User: What is the target, and where does the antibody sit on it?

Advisor: The target is an ABM domain-containing protein, possibly just one domain of it. The site combines several helices with neighbouring strands and loops, and mixes hydrophobic side chains with charged ones.

User: Here is the target sequence: MKYIFEIPIKEGYTAEDYAEAWLRASELIQRAPGACGTELHRMIGDPDRLIAIAQWENKASRDAMELQHNPDVAEIVRSAAAFCEIRPIGEFEDPERVVNPSTGH

The starting design is an antibody Fv: VH: QVQLVQSGAEVKKPGSSVKVSCKASGDIFSFYAISWVRQAPGQGLEWMGGIVPNLDKTNYAPKFQDTVTITADKSTNTVYMEMRSLRSEDTAVYYCASHLYSIFVVSVLDPWGQGTLVTVSS VL: QSALTQPASVSGSPGQSITISCTGTSSDKDIWFFISWYQQHPGKAPKLMIFDDSFRPSGVSNRFSGSKSGNTASLTISGLQVEDEADYYCSSLGDDPTSYVFGGGTKLTVL

Predicted starting complex, target first:
């Protein structure tokens, strides 16, 4: 499954300020059972708008991570709240359809 | 934006129960928690309890644990607060309010429902 | 955070600055001590004015500012206006990130 959220950066701060905190928090979160990686993307044309895409084996594993309070993650989130407002986009299943480029033969 | 619309005012007798609804205009079940906050006449705000529907988690203030049940119905985007064994001192305006629930979110009760007056009298 | 203490009332004249304090009882849960401030006019639902100690949501006047030092948060209203007359509540997370604590409220009177 994929968990996707948008990160608009607050005036007076930079995407780099947030990205450092995001990296530290994500490294801890990715230790949870069922974590399958996460990535942070900057919007083309708006350097102060980011999107994060996290992958998990299933919804149950991500829900279990949300229920386990980690004080180190909470402290990082507290400091990052100065930089941005998180806006969830959605929880998505694995791809229902996939189309790949033709390889030719 | 999500909007919260609550059920109408109610008049109840002591010893009875009340069930107040809080309907959301959009999906609040994927990323949000709903809290219930009451305000007796001339008094301050008092947090009663809350639910995180996506995680099937409820939490109650100790004062309300024995008399309040908070439930959610995903098919209707509605959260309910039921209070049992009503007393006259339970006369209050009852608010629902939402907040984003995620490891990356600091608490913000926004938006609020319009409030539901519950009057408990003989 | 088990309790938040606010003064019962404060007053000021139009154009002045006033400050409302909000004091927590213990700092052993500092990772959850994020203060929000709510404004409530009579008969209305509370309105979020400040979150995460010092941040304003869109649409809230920059006359409202928040700060925190140790266990005490402050809401400051500069350029006081008659419309600012309301009740003000501070709030934080409780012992659990799904629970909340409210201060007792402060009645602001504009003379």
């Amino acid at each position: 499954m994929k968990y996707i959220f948008e990160i608009p950066i607050k005036e007076g701060y930079t995407a780099e300020d947030y990205a450092e905190a995001w990296l530290r928090a994500s490294e801890l979160i990715q230790r949870a059972p069922g974590a399958c990686g996460t990535e942070l993307h900057r919007m083309i044309g708006d350097p102060d708008r980011l999107i994060a895409i996290a992958q998990w084996e299933n919804k149950a594993s991500r829900d279990a991570m949300e229920l386990q309070h980690n004080p180190d993650v909470a402290e990082i989130v507290r400091s990052a709240a100065a930089f941005c407002e998180i806006r969830p986009i959605g929880e998505f299943e694995d791809p229902e359809r996939v189309v790949n480029p033709s390889t030719g033969h | 934006q999500v909007q919260l619309v609550q059920s109408g005012a109610e008049v109840k007798k002591p010893g009875s129960s009340v069930k107040v609804s809080c309907k959301a205009s959009g999906d609040i079940f994927s990323f949000y928690a709903i809290s219930w906050v009451r305000q007796a006449p001339g008094q301050g705000l008092e947090w009663m309890g809350g639910i995180v529907p996506n995680l099937d988690k409820t939490n109650y203030a100790p004062k309300f644990q024995d008399t309040v049940t908070i439930t959610a119905d995903k098919s209707t985007n509605t959260v309910y607060m039921e209070m049992r064994s009503l007393r006259s001192e339970d006369t209050a305006v009852y608010y629902c309010a939402s907040h984003l629930y995620s490891i990356f979110v600091v608490s913000v009760l926004d938006p609020w429902g319009q409030g539901t007056l519950v009057t408990v009298s003989s | 955070q088990s309790a938040l203490t606010q003064p019962a009332s404060v007053s000021g004249s139009p154009g002045q600055s006033i400050t409302i304090s909000c004091t927590g009882t213990s700092s052993d849960k500092d990772i959850w001590f994020f203060i929000s401030w709510y404004q409530q006019h009579p008969g209305k639902a509370p309105k979020l004015m400040i979150f995460d100690d010092s941040f304003r949501p869109s649409g809230v006047s920059n006359r409202f500012s928040g700060s925190k030092s140790g266990n005490t948060a402050s809401l400051t209203i500069s350029g006081l206006q008659v419309e600012d007359e309301a009740d003000y509540y501070c709030s934080s997370l409780g012992d659990d990130p799904t629970s909340y604590v409210f201060g007792g409220g402060t009645k602001l009177t504009v003379l």

How should I read the positions and effects?

Advisor: Numbering runs sequentially along each chain, without an antibody scheme. Every effect reflects how a structure prediction model judges the interface, so structures and outcomes are computed, not measured.

At the start, heavy-chain CDR-H1 lies against the target's strands, CDR-H2 meets the stretch from K59 to L67, and CDR-H3 reaches target F5, I29, E66 and I86. The light chain sits by target R78 and A82. Each step is compared with the working design, the best one so far.

User: The first step is light-chain I31→Q/D52→M, in CDR-L1 and CDR-L2. What happens?

Advisor: The variant is a far poorer predicted binder, and the starting design stays. Light-chain I31 has no stable contact with the target and D52 only grazes target A81, yet after the edits the model cannot place the antibody reliably. The contacts do not explain so large a loss.

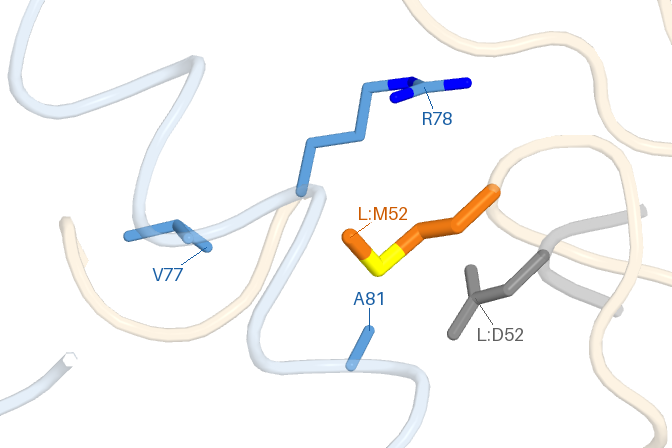
Light-chain D52→M near target V77, R78 and A81, with the old side chain in gray, the new one in orange and target residues in blue. Only one of the repeated predictions is pictured each time, with dashes for its possible hydrogen bonds; the text goes by what most predictions agree on, which may be fewer bonds.

User: What about heavy-chain F31→T/F104→N, in CDR-H1 and CDR-H3?

Advisor: This pair is predicted to diminish binding sharply and is dropped. Heavy-chain F31 lies across target Y3 and the strand from P88 to E91, while F104 rests against target F5 and I29. With smaller, polar residues in their place, no dependable pose emerges. Lost hydrophobic packing is a likely cause, though the two edits cannot be separated.

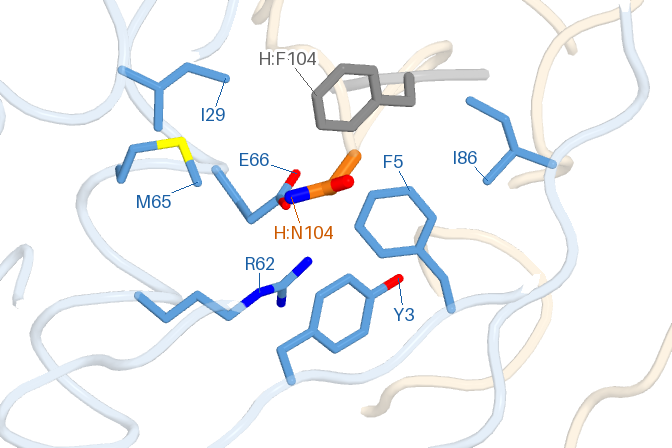
Heavy-chain F104→N among target residues including F5, I29, M65 and I86.

User: And heavy-chain L100→F/Y101→L, both in CDR-H3?

Advisor: The result is a much poorer predicted binder, so neither edit is kept. Heavy-chain L100 contacts target P88, and Y101 hydrogen-bonds to the backbone of target E66. The variant's placement is uncertain. Leucine has no hydroxyl to offer, and phenylalanine may crowd the proline, so either edit could be responsible.

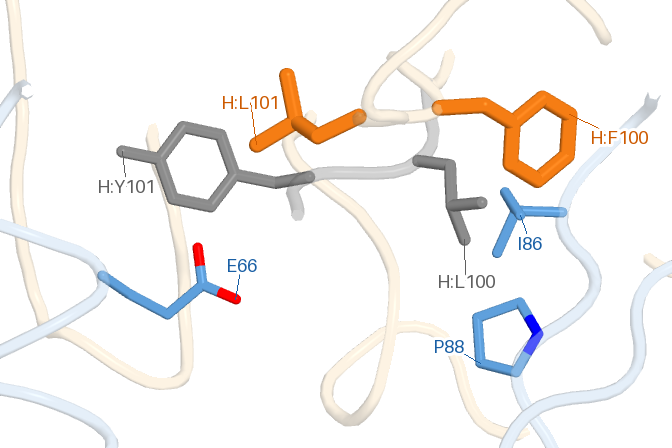
Heavy-chain L100→F/Y101→L laid onto the earlier pose, beside target E66, I86 and P88.

User: How does heavy-chain F31→I/L55→V fare, in CDR-H1 and CDR-H2?

Advisor: Predicted binding diminishes greatly, and the working design is unchanged. Heavy-chain F31 covers the target's strands and L55 leans on target D63 and L67, but the variant finds no convincing pose. Both replacements are hydrophobic, which suggests that reach or shape also matters at one or both positions.

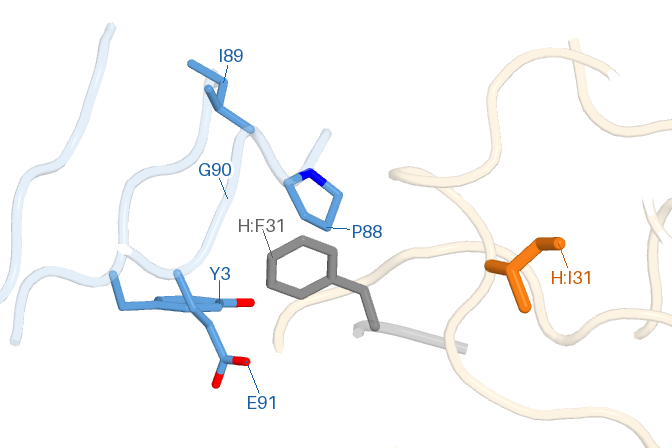
Heavy-chain F31→I laid onto the earlier pose, by target Y3, P88, G90 and E91.

User: What does light-chain F34→Y do in CDR-L1?

Advisor: It leaves predicted binding about level and is not adopted. The phenylalanine rests on target R78, whereas the tyrosine rests on target A74. The added hydroxyl appears to be tolerated, with one contact traded for another.

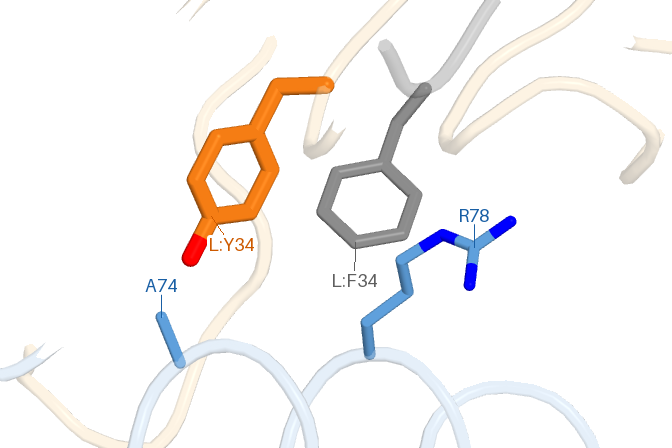
Light-chain F34→Y with target A74 and R78.

User: Next comes heavy-chain I28→N, in CDR-H1.

Advisor: This is a better predicted binder and becomes the working design. The isoleucine has no lasting target contact, but the asparagine hydrogen-bonds to the backbone of target P88. An amide suits an exposed strand backbone, which probably explains the gain. Elsewhere, heavy-chain N54 adds a backbone hydrogen bond to target K59, and heavy-chain F31 loses touch with target I89.

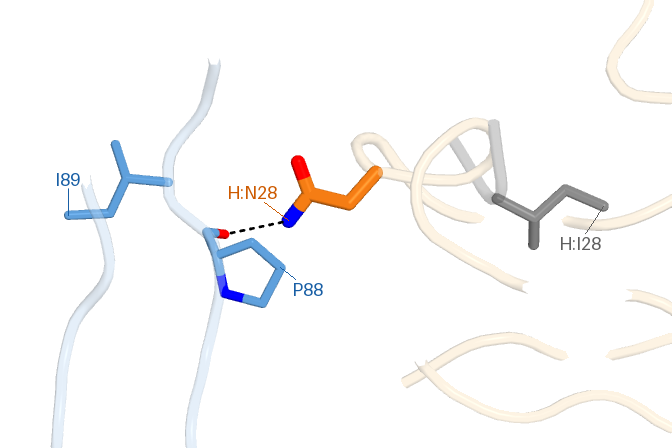
Heavy-chain I28→N near target P88 and I89, with the old binder laid onto the new pose.

User: What happens with heavy-chain I103→L, in CDR-H3?

Advisor: The edit is predicted to diminish binding severely and is discarded. Heavy-chain I103 nestles among target I29, M65, E66 and V73, and its backbone hydrogen-bonds to E66. With leucine, the model settles on no trustworthy pose. The two side chains are isomers, so shape is the likely issue: isoleucine branches closer to the backbone, which may both fit this spot and steady the loop.

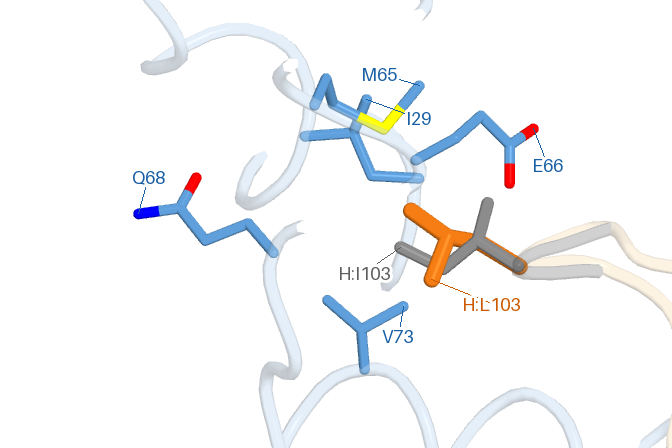
Heavy-chain I103→L among target I29, M65, E66 and V73.

User: And heavy-chain F31→L together with light-chain F34→L?

Advisor: That gives a poorer predicted binder, which is set aside. Heavy-chain L31 keeps target Y3, P88 and E91 but loses G90. Light-chain L34 gives up target R78 and just brushes A81. Heavy-chain N54 exchanges its backbone hydrogen bond to target K59 for a bond to D63, while light-chain D52 forms a salt bridge with target K10 and light-chain F55 leans on that lysine. These new contacts apparently do not make up for the flat rings, though neither edit is isolated.

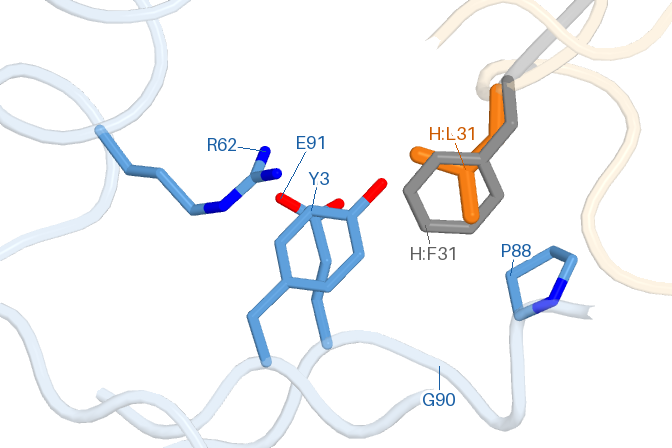
Heavy-chain F31→L beside target Y3, P88, G90 and E91.

User: What about heavy-chain N54→G, in CDR-H2?

Advisor: It is predicted to diminish binding, so the asparagine stays. Heavy-chain N54 hydrogen-bonds to target K59 through both side chain and backbone, whereas glycine only skims K59 and D63. Neighbouring heavy-chain L55 also loses its contact with target E66. Glycine removes the amide and may loosen the loop, which would account for both losses.

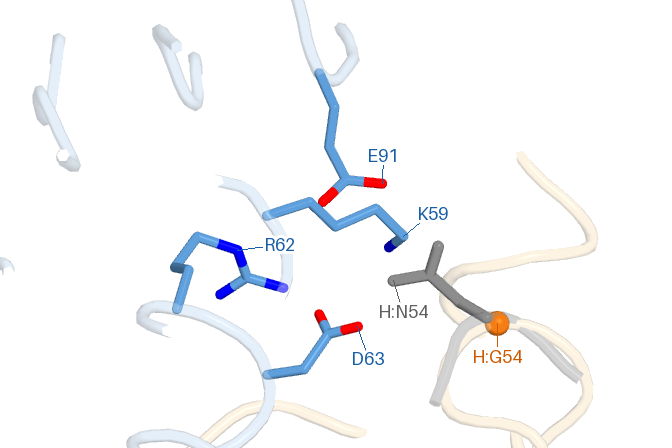
Heavy-chain N54→G near target K59, R62, D63 and E91.

User: How about heavy-chain L55→P with light-chain F34→L?

Advisor: A far poorer predicted binder results, and both edits are dropped. Heavy-chain L55 lies along target D63, E66 and L67, and light-chain F34 against target R78, but the variant cannot be positioned with confidence. Proline may distort CDR-H2 and has less reach toward the helix, while leucine removes the ring beside the arginine. Their shares of the loss are unknown.

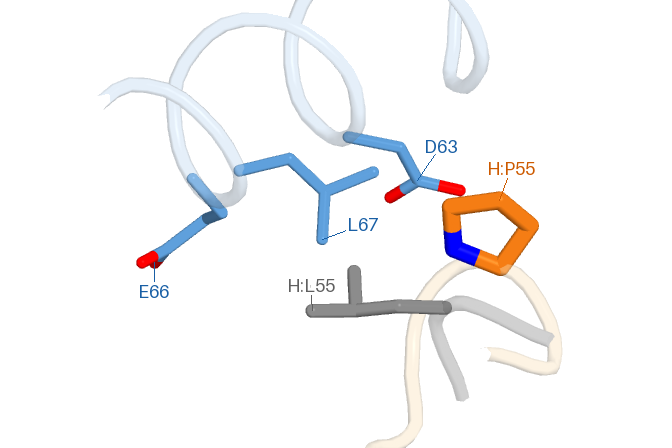
Heavy-chain L55→P laid onto the earlier pose, by target D63, E66 and L67.

User: What comes of heavy-chain F104→W with light-chain F34→Y?

Advisor: Together they are predicted to boost binding, and both join the working design. Heavy-chain F104 touches target F5, I29 and I86. Tryptophan keeps F5 and I29 and, in this model, trades I86 for W22, A25 and S26. Light-chain Y34 stays on target R78, light-chain D52 now packs there too, and heavy-chain N54 gains a hydrogen bond to target E91. Since the tyrosine edit alone is neutral in an earlier design, the likelier source of the gain is the larger ring filling a mostly hydrophobic pocket.

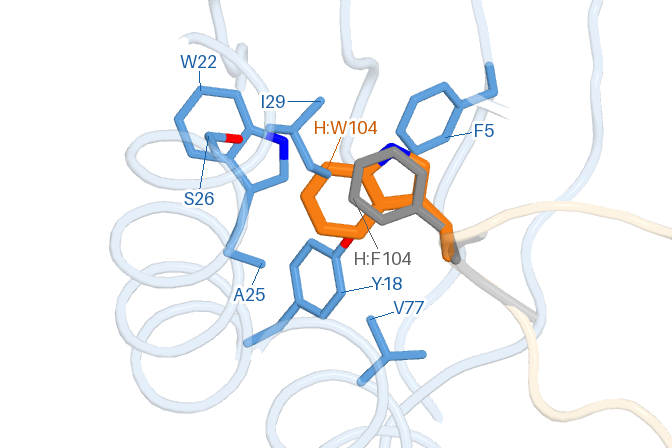
Heavy-chain F104→W among target residues including F5, W22, A25, S26 and I29.

User: Then what of heavy-chain F31→W/W104→V?

Advisor: This variant is a much poorer predicted binder and is not kept. Heavy-chain F31 spans target Y3, P88, G90 and E91, and W104 occupies the pocket by target F5 and W22. After the edits, no reliable pose remains. Valine probably leaves that pocket underfilled, and tryptophan may be too bulky against the strands, but neither is tested alone.

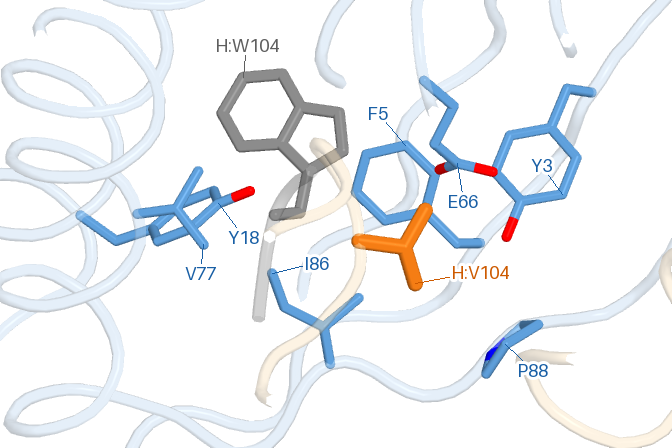
Heavy-chain W104→V with target residues including F5, Y18, V77 and I86.

User: What does heavy-chain V106→D do in CDR-H3?

Advisor: Predicted binding is essentially unchanged, and the valine stays. It touches target R78, but the aspartate forms no stable contact despite its complementary charge. Light-chain D52 loses its salt bridge to R78, light-chain F55 leaves target A82, and heavy-chain I103 stops packing against target E66. Meanwhile, heavy-chain Y101 settles against E66 and light-chain Y34 hydrogen-bonds to target E75. The gains and losses seem to cancel.

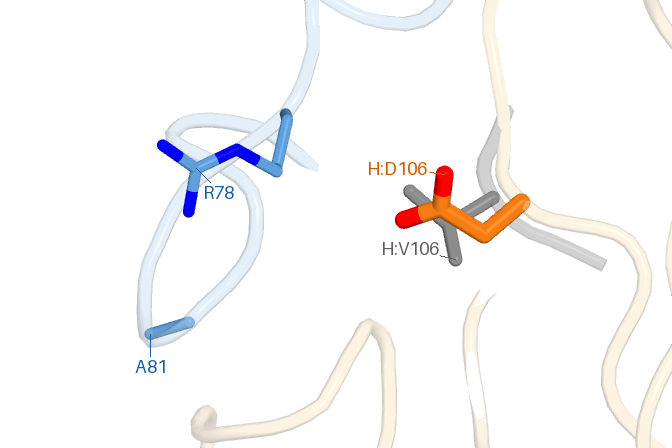
Heavy-chain V106→D near target R78 and A81.

User: And heavy-chain L55→Y/V106→I?

Advisor: The pair makes a better predicted binder and is carried forward. Heavy-chain Y55 preserves the packing on target D63, E66 and L67 and adds a hydrogen bond to R62. Heavy-chain I106 keeps target R78 and extends to A81, and heavy-chain Y101 gains packing against target E66. Each replacement seems to retain the old fit while reaching further, so either or both may contribute.

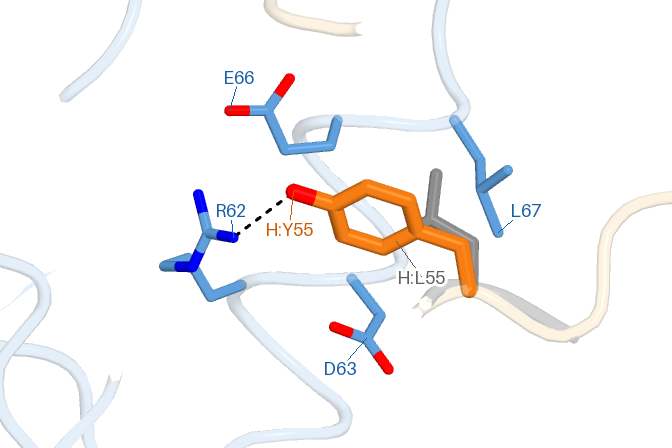
Heavy-chain L55→Y beside target R62, D63, E66 and L67.

User: What about heavy-chain S102→N/W104→D, both in CDR-H3?

Advisor: These edits are predicted to diminish binding drastically, so the working design stands. Heavy-chain S102 only grazes target E66, while W104 sits among target F5, W22, A25, I29 and I86. The variant's pose is unresolved. Burying a charge in that hydrophobic pocket would be costly, making aspartate the main suspect, although asparagine may contribute.

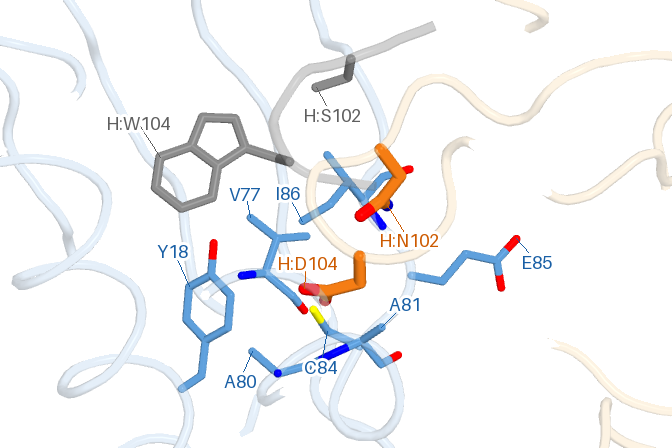
Heavy-chain S102→N/W104→D laid onto the earlier pose, near target residues including Y18, V77, A81 and I86.

User: Which design is best overall?

Advisor: It carries heavy-chain I28→N/L55→Y/F104→W/V106→I and light-chain F34→Y. It is a far better predicted binder than the start, and its interface is modelled with confidence.

Its sequence is: VH: QVQLVQSGAEVKKPGSSVKVSCKASGDNFSFYAISWVRQAPGQGLEWMGGIVPNYDKTNYAPKFQDTVTITADKSTNTVYMEMRSLRSEDTAVYYCASHLYSIWVISVLDPWGQGTLVTVSS VL: QSALTQPASVSGSPGQSITISCTGTSSDKDIWFYISWYQQHPGKAPKLMIFDDSFRPSGVSNRFSGSKSGNTASLTISGLQVEDEADYYCSSLGDDPTSYVFGGGTKLTVL

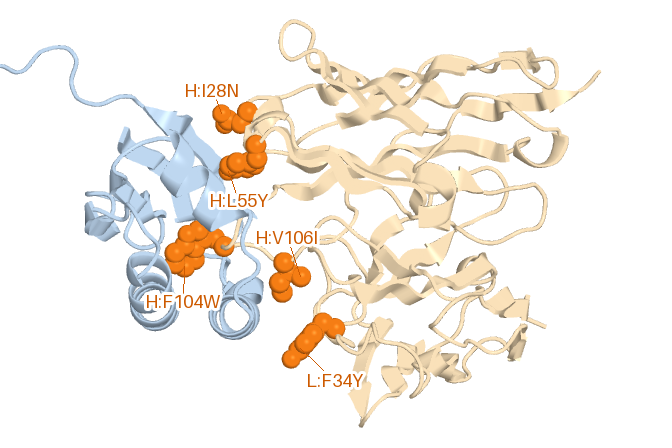
The final complex, with the target in pale blue, the binder in pale orange and side chains that differ from the start as orange spheres.

User: So what does this target want from a binder?

Advisor: The predictions favor a hydrophobic CDR-H3 anchor, with tryptophan at heavy-chain 104 in the pocket of target F5, W22, A25, I29 and I86, and specifically isoleucine at heavy-chain 103. The best design also keeps heavy-chain F31 and L100 against the strands and Y101 bonded to the backbone of target E66, though those are only varied in pairs.

Around that core, the predictions favor hydrogen-bonding side chains: asparagine at heavy-chain 28 for the target's P88 backbone, asparagine at 54 for K59 and E91, and, on paired evidence, tyrosine at 55 for R62. Target R78 is met by an aromatic ring at light-chain 34, aspartate at light-chain 52 and isoleucine at the more tolerant heavy-chain 106.

On the heavy chain, they argue against leucine at 103 and glycine at 54. With less certainty, because those edits come paired, they also argue against small, polar or charged residues at 104, valine or proline at 55, and replacing the phenylalanine at 31.